The target is the UPF0033 domain-containing protein from Acetoanaerobium.

Target sequence: MIEIDCLGDMCPIPMLRLKAALSKMSSGQSLKLISDHSCVVQNVTDYLKKTKNTIVVDEVMNGIWEIYVTKA

Starting nanobody, numbered sequentially along the chain: QVQLQESGGGLVQPGGSLRLSCAASGFSVSTYATGWFRQAPGKEREFVAASLPSGIITNYADSVKGRFTISTDNAKNTVYLQMNSLNSGDTAVYYCAAARYVYRRRLAASNVDYWGQGTQVTVSS

Predicted complex (target, then binder):
Amino acid sequence: MIEIDCLGDMCPIPMLRLKAALSKMSSGQSLKLISDHSCVVQNVTDYLKKTKNTIVVDEVMNGIWEIYVTKA
Amino acid sequence: QVQLQESGGGLVQPGGSLRLSCAASGFSVSTYATGWFRQAPGKEREFVAASLPSGIITNYADSVKGRFTISTDNAKNTVYLQMNSLNSGDTAVYYCAAARYVYRRRLAASNVDYWGQGTQVTVSS
Repeated sequence: MIEIDCLGDMCPIPMLRLKAALSKMSSGQSLKLISDHSCVVQNVTDYLKKTKNTIVVDEVMNGIWEIYVTKA
Repeated sequence: QVQLQESGGGLVQPGGSLRLSCAASGFSVSTYATGWFRQAPGKEREFVAASLPSGIITNYADSVKGRFTISTDNAKNTVYLQMNSLNSGDTAVYYCAAARYVYRRRLAASNVDYWGQGTQVTVSS
């Protein structure tokens, strides 16, 4: 599973890294993105909801989110 | 077209076991979060179990933990629910569900994209 560590990263960087990783993935492959910024979580979620990909959002600690994305 | 078709329900004695199957068509179970809900007469549909697309993350309602196991067979495009140690509180119609958006590793009924028709499980002494 591809892991994208975005702790400390602000809004445009995590989206760019996500899009780059998704472009290299095949259907059924998954990635995990880790963030500590709620704006990143919102931004990524809103983008992915417009796609056919599957999204799992989990707040694993106060202010730490794991986002799993499975490519359609 | 997307379809989910449940099977394997029936009448069982307390302490018994059943295995539910949910055959999917029109999408791959490997790319969706899949799961099971149940609805007893006069009650709201409640979450039972979910399997996330990665296949290594599952979650269960507290009332079924340790007794129920969700699994998937990607080659058969099928989701299973193994139900052990059944009791009268497990009597319900069981629904297969598929969703693309999941929060906190469980399915919410409002976020389910596709439902099955349901299969009856009855536990009687």

All structures and binding effects described here are computed, and would need experiments to confirm them.

The first candidate carries A99Y in the binder's CDR3, where alanine only grazes target T54. Under this swap, predicted binding is far worse. No reliable complex emerges, possibly because the base of the loop has no room for a tyrosine ring. The starting sequence remains the working design.

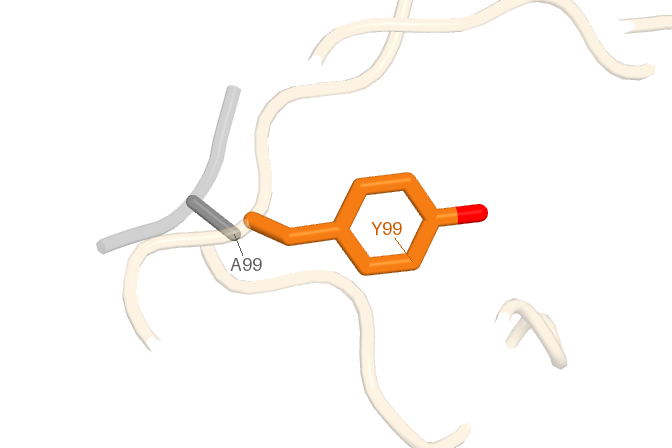
Binder swap A99Y, with the old side chain gray and the new one orange; target residues, blue in other close-ups, are too distant to appear. Here and below, any dashes link polar atoms that lie close in one sampled model; only those that persist from model to model count as bonds in the text.

Y32H changes a CDR1 tyrosine that also just reaches target T54. For this variant, we'd expect binding on par with the working design's. Histidine makes the same marginal contact, suggesting that neither ring offers the target much. The swap is not kept.

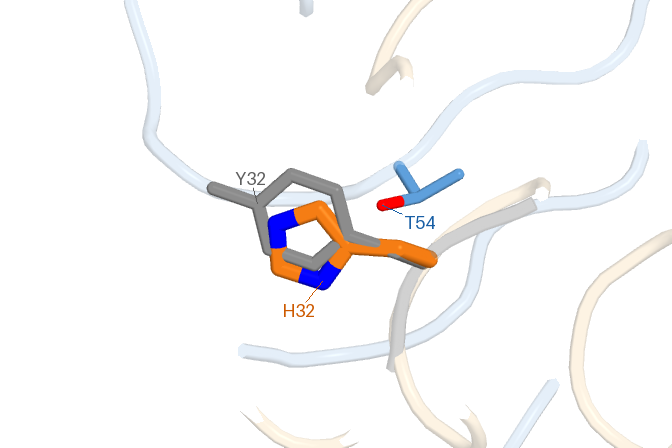
Binder swap Y32H beside target T54.

T31N and P53L are tried together. In CDR1, T31 hydrogen-bonds through its backbone to target T54 and rests on T70, while P53 in CDR2 lies against both. Against the working design, the variant ties on predicted affinity and is set aside. N31 keeps the backbone bond and trades the T70 contact for a hydrogen bond to target S27, while L53 shifts to target Y68. Gains and losses may cancel.

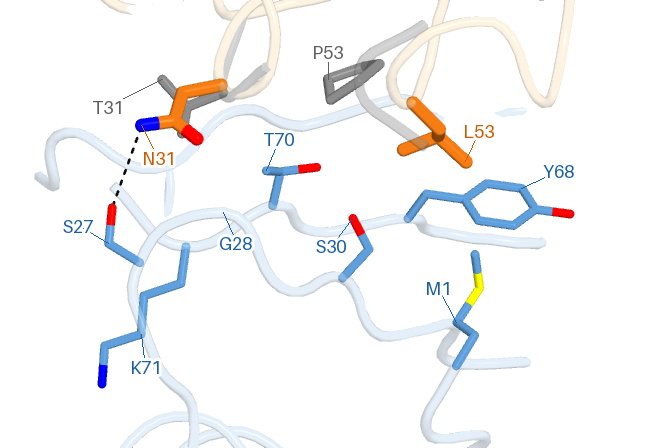
Binder swaps T31N and P53L, with target residues including S27, Y68 and T70.

Y103P replaces a CDR3 tyrosine that leans on target V57. Modelled binding deteriorates sharply, and the binder cannot be placed with confidence. Its neighbors V102 and R104 normally pair backbone to backbone with the target strand at V57, and proline, with its constrained backbone and missing amide hydrogen, probably distorts that segment.

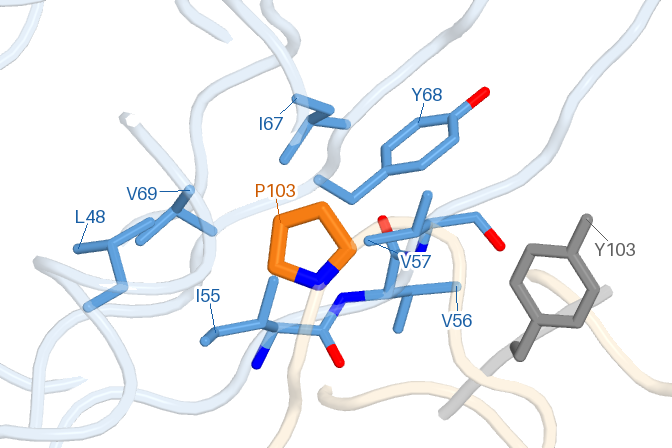
Binder swap Y103P overlaid on the working design's pose, near target I55, V56 and V57.

R105G removes a CDR3 side chain that lies against target D58 and forms salt bridges with D58 and E66. Under this swap, predicted binding is essentially unaffected, and arginine stays. Glycine makes no lasting contact, and binder I56 takes over from I57 against target Y68. The salt bridges may be worth little, as is common for charge pairs exposed to water.

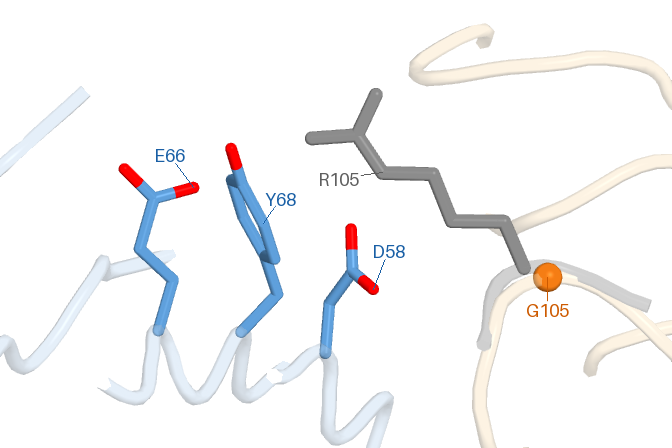
Binder swap R105G with target D58, E66 and Y68.

P53N puts a polar amide in place of the proline that meets target T54 and T70. Here we'd expect weaker binding than the working design's. N53 contacts target Y68 instead, and binder R105 loses its bridge to target E66. Leucine made a similar shift without a net penalty, albeit alongside T31N, so the position may prefer a nonpolar side chain.

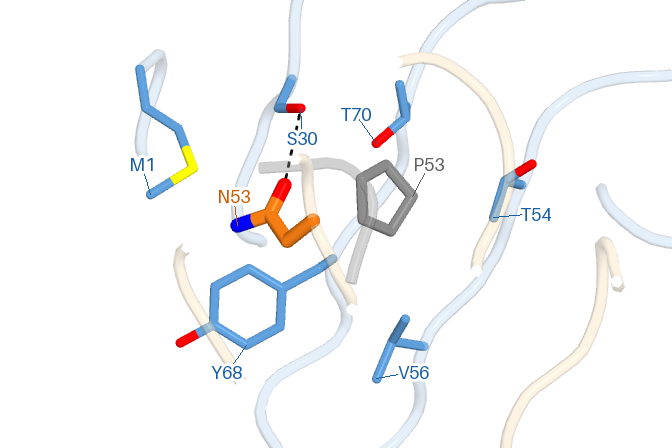
Binder swap P53N, with target residues including T54, Y68 and T70.

The next candidate pairs P53G, at that same proline, with V102I. Binder V102 sits against target V56 and forms backbone hydrogen bonds with I55 and V57. The variant loses heavily to the working design on computed affinity, and its docking is uncertain. Glycine may loosen CDR2, or isoleucine may crowd the paired strands; the two effects cannot be separated.

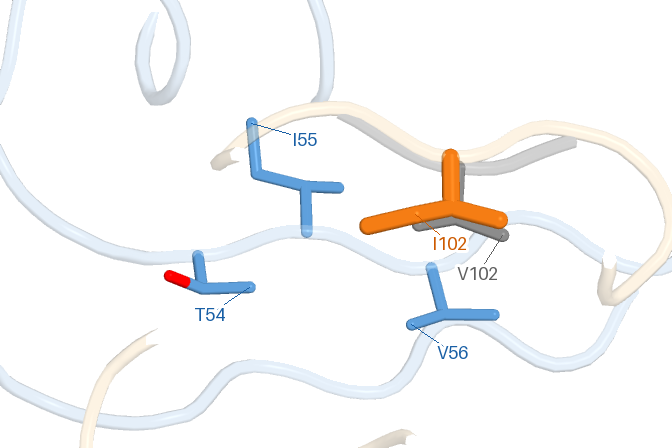
Binder swap V102I with target T54, I55 and V56.

Y32L and S54A alter two peripheral residues: Y32 brushes target T54, and S54 in CDR2 brushes target M1 and S30. Predicted binding improves, and both swaps enter the working design. L32 remains marginal, A54 adds faint contacts with target Y68 and T70, and binder I56 replaces I57 against Y68. A less polar residue may suit that patch, but neither swap can be credited alone.

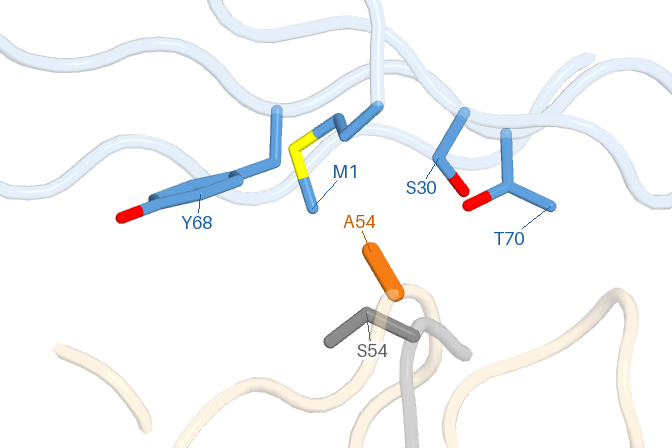
Binder swap S54A with target M1, S30, Y68 and T70.

Y101F and R105I follow in CDR3, where Y101 lies against target K49 and I55, and R105 forms a salt bridge with target D58. Under these swaps, modelled binding is far worse. Both new residues keep their packing, but the tyrosine hydroxyl and the salt bridge are gone. Since R105G was tolerated earlier, the missing hydroxyl or a cost specific to branched isoleucine seems a likelier cause than the lost charge.

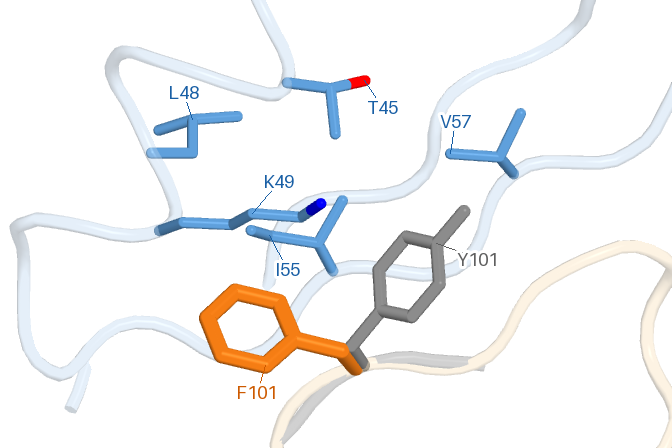
Binder swap Y101F, with target residues including T45, K49 and I55.

I57R changes a CDR2 residue that now has no persistent contact with the target. For this variant, we'd expect stronger binding than the working design's, and the swap is carried forward. Arginine finds no steady partner either, so the contacts do not explain the gain.

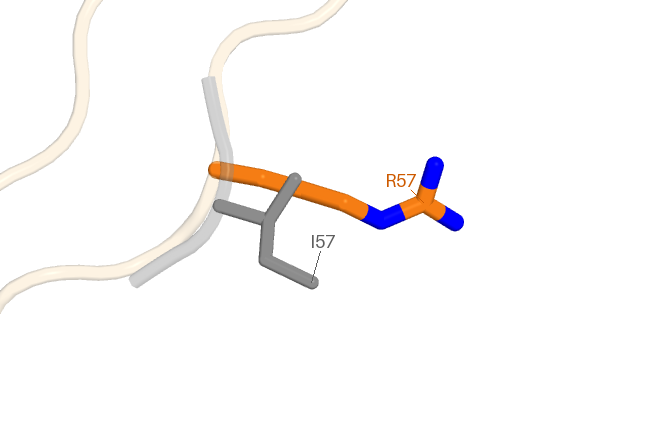
Binder swap I57R, with no target residue near enough to be drawn.

A54Y and Y103N come next. A54 lightly touches target M1, S30, Y68 and T70, while Y103 rests on target V57. Against the working design, the variant loses by a wide margin on predicted affinity. Y54 settles against target M1, V56 and Y68 and hydrogen-bonds to T70, but N103 scarcely reaches V57. Losing the ring at 103 may outweigh the new contacts, though the bulk at 54 could carry its own cost.

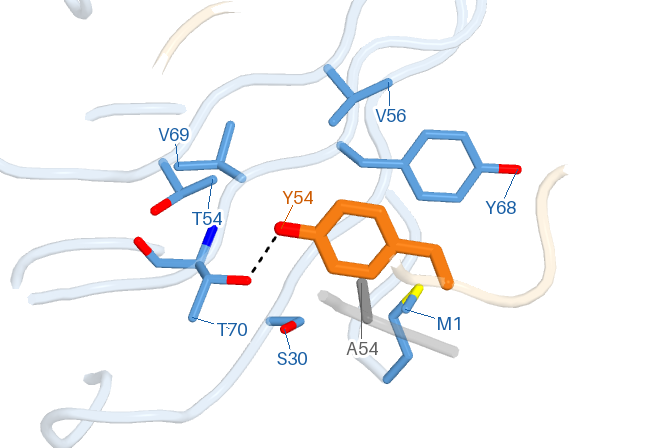
Binder swap A54Y, with target residues including M1, V56, Y68 and T70.

Y101K and R104K place two lysines in CDR3. Y101 contacts target T45, K49 and I55, while R104 pairs with the backbone of target V57 and forms a salt bridge with E59. Computed binding deteriorates greatly. K101 loses T45, K104 keeps only the backbone bond, and binder R105 regains target E66. Replacing an aromatic ring with a positive charge beside target K49 is a plausible cause, though it is not tested alone.

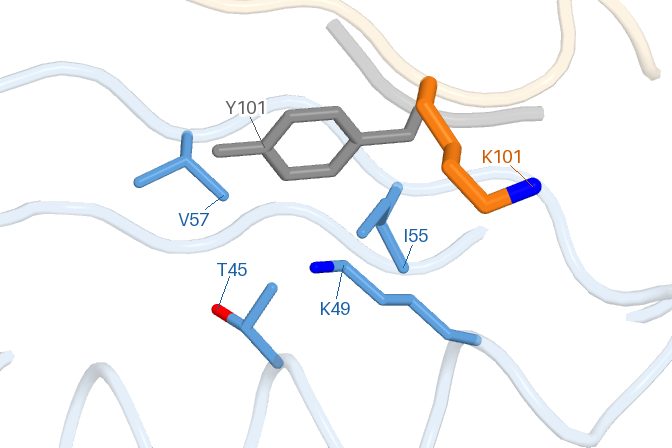
Binder swap Y101K with target T45, K49, I55 and V57.

R104E reverses the charge of the arginine that bridges to target E59. Under this swap, predicted binding is about the same, and the working design stands. E104 sits near the like charges of target D58 and E59, yet keeps the backbone bond to V57 and adds a hydrogen bond to the backbone of E59. Main-chain pairing appears to matter more here than charge.

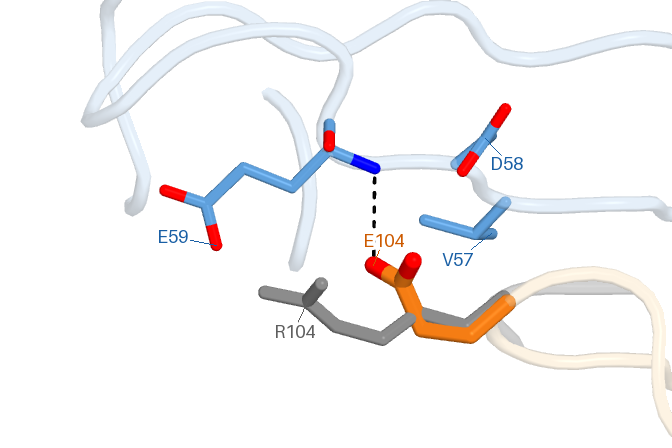
Binder swap R104E with target V57, D58 and E59.

R100M and Y101V change adjacent CDR3 residues. R100 lies along target K52, hydrogen-bonds to its backbone and pairs with the main chain of I55; Y101 covers target T45, K49 and I55. We'd expect this variant to bind much more weakly than the working design. M100 retains only the I55 pairing and V101 only the K49 contact, although binder T31 regains target T70. Reduced coverage of the target's helix and adjoining loop probably accounts for the loss.

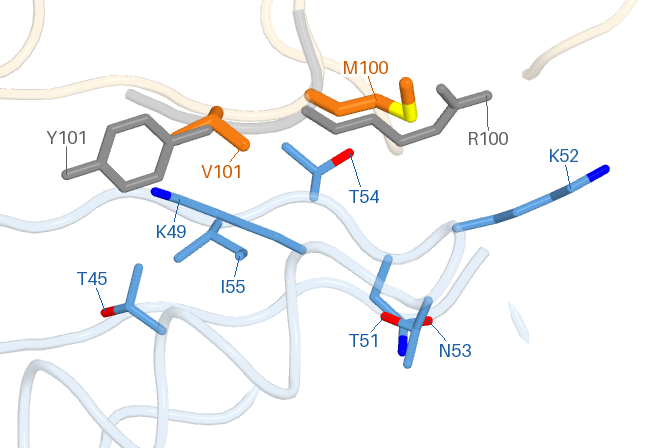
Binder swaps R100M and Y101V, with target residues including T45, K49, K52 and I55.

A99Y returns together with R104H, replacing the alanine that skims target T54 and the arginine that engages target V57 and E59. On modelled affinity, the variant loses heavily to the working design. No dependable binding geometry is found. A99Y behaved the same way alone, so it is the likelier cause.

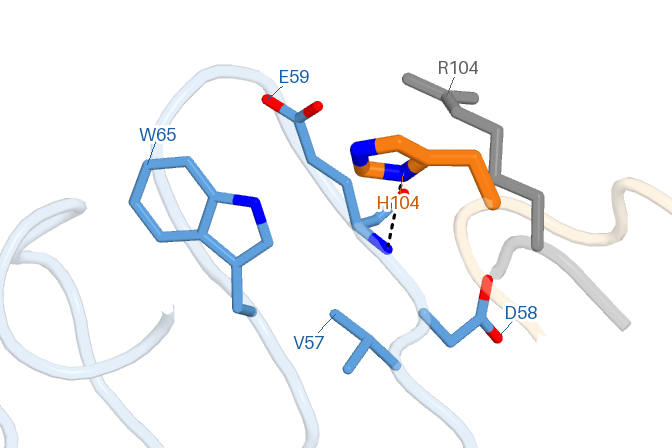
Binder swap R104H with target V57, D58, E59 and W65.

R104G removes the side chain that reaches target E59 altogether. Predicted binding improves, and the swap joins the working design. Glycine gives up the salt bridge but preserves the backbone bond to target V57. Its conformational freedom may let the loop pair with less strain, which would also fit the indifference to charge reversal here.

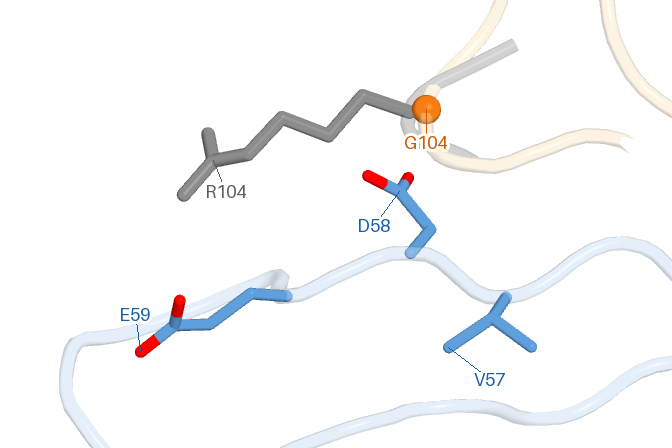
Binder swap R104G with target V57, D58 and E59.

V102Y enlarges the valine that sits on target V56 and pairs with the backbone of I55 and V57. Under this swap, computed binding is worse, so valine stays. Tyrosine keeps those contacts, but its surroundings shift. Binder L52 and P53 gain target V56 and T54, respectively, and binder R57 takes over the salt bridge to target D58 as R105 loses that contact. The larger ring may push the binder into a less favorable fit.

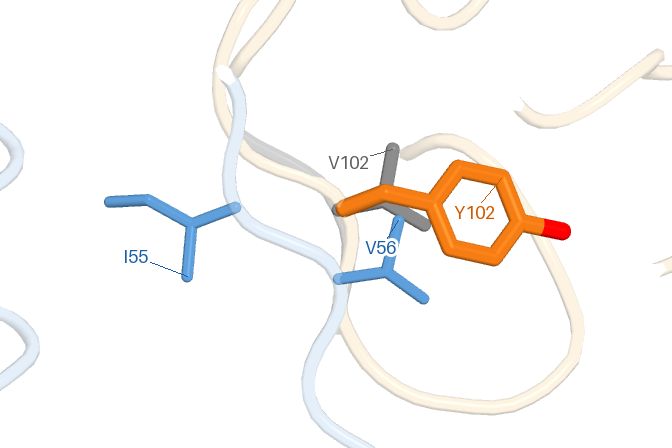
Binder swap V102Y with target I55 and V56.

The best design carries Y32L, S54A, I57R and R104G. It is predicted to bind far better than the starting nanobody, with a confidently modelled interface.

Final sequence: QVQLQESGGGLVQPGGSLRLSCAASGFSVSTLATGWFRQAPGKEREFVAASLPAGIRTNYADSVKGRFTISTDNAKNTVYLQMNSLNSGDTAVYYCAAARYVYGRRLAASNVDYWGQGTQVTVSS

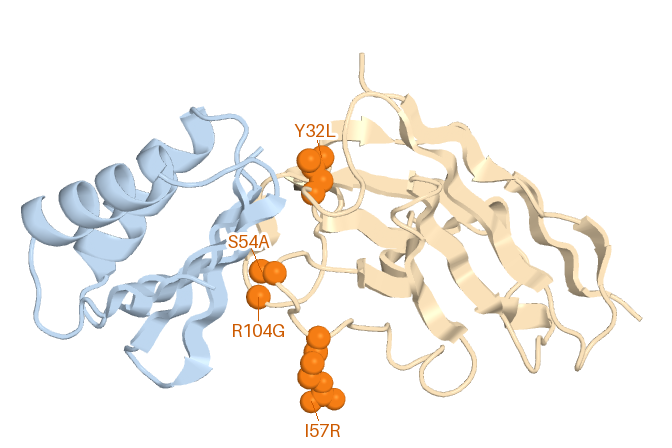
The final complex, with the target pale blue, the binder pale orange and the side chains that differ from the start as orange spheres.

The predictions favor a binder whose CDR3 runs alongside the target strand from I55 to V57, held by backbone hydrogen bonds from binder positions 100, 102 and 104. Compact valine suits 102, and glycine does best among the residues tried at 104. Around this pairing, the favored side chains are R100 against target K52, Y101 against target T45 and K49, and Y103 against target V57 with a hydrogen bond to W65. Support for those three comes mostly from paired swaps.

In CDR2, the predictions favor nonpolar packing, with P53 on target T70 and I56 on target V56 and Y68. Binder L32 and A54 help as a pair, and R57 helps without a clear contact. Salt bridges from 104 and 105 appear dispensable, and added contacts do not guarantee better predicted binding. The changes to avoid are a bulky ring at 99 or 102, proline at 103, asparagine at 53 and, more tentatively, replacement of R100 or either tyrosine at 101 and 103.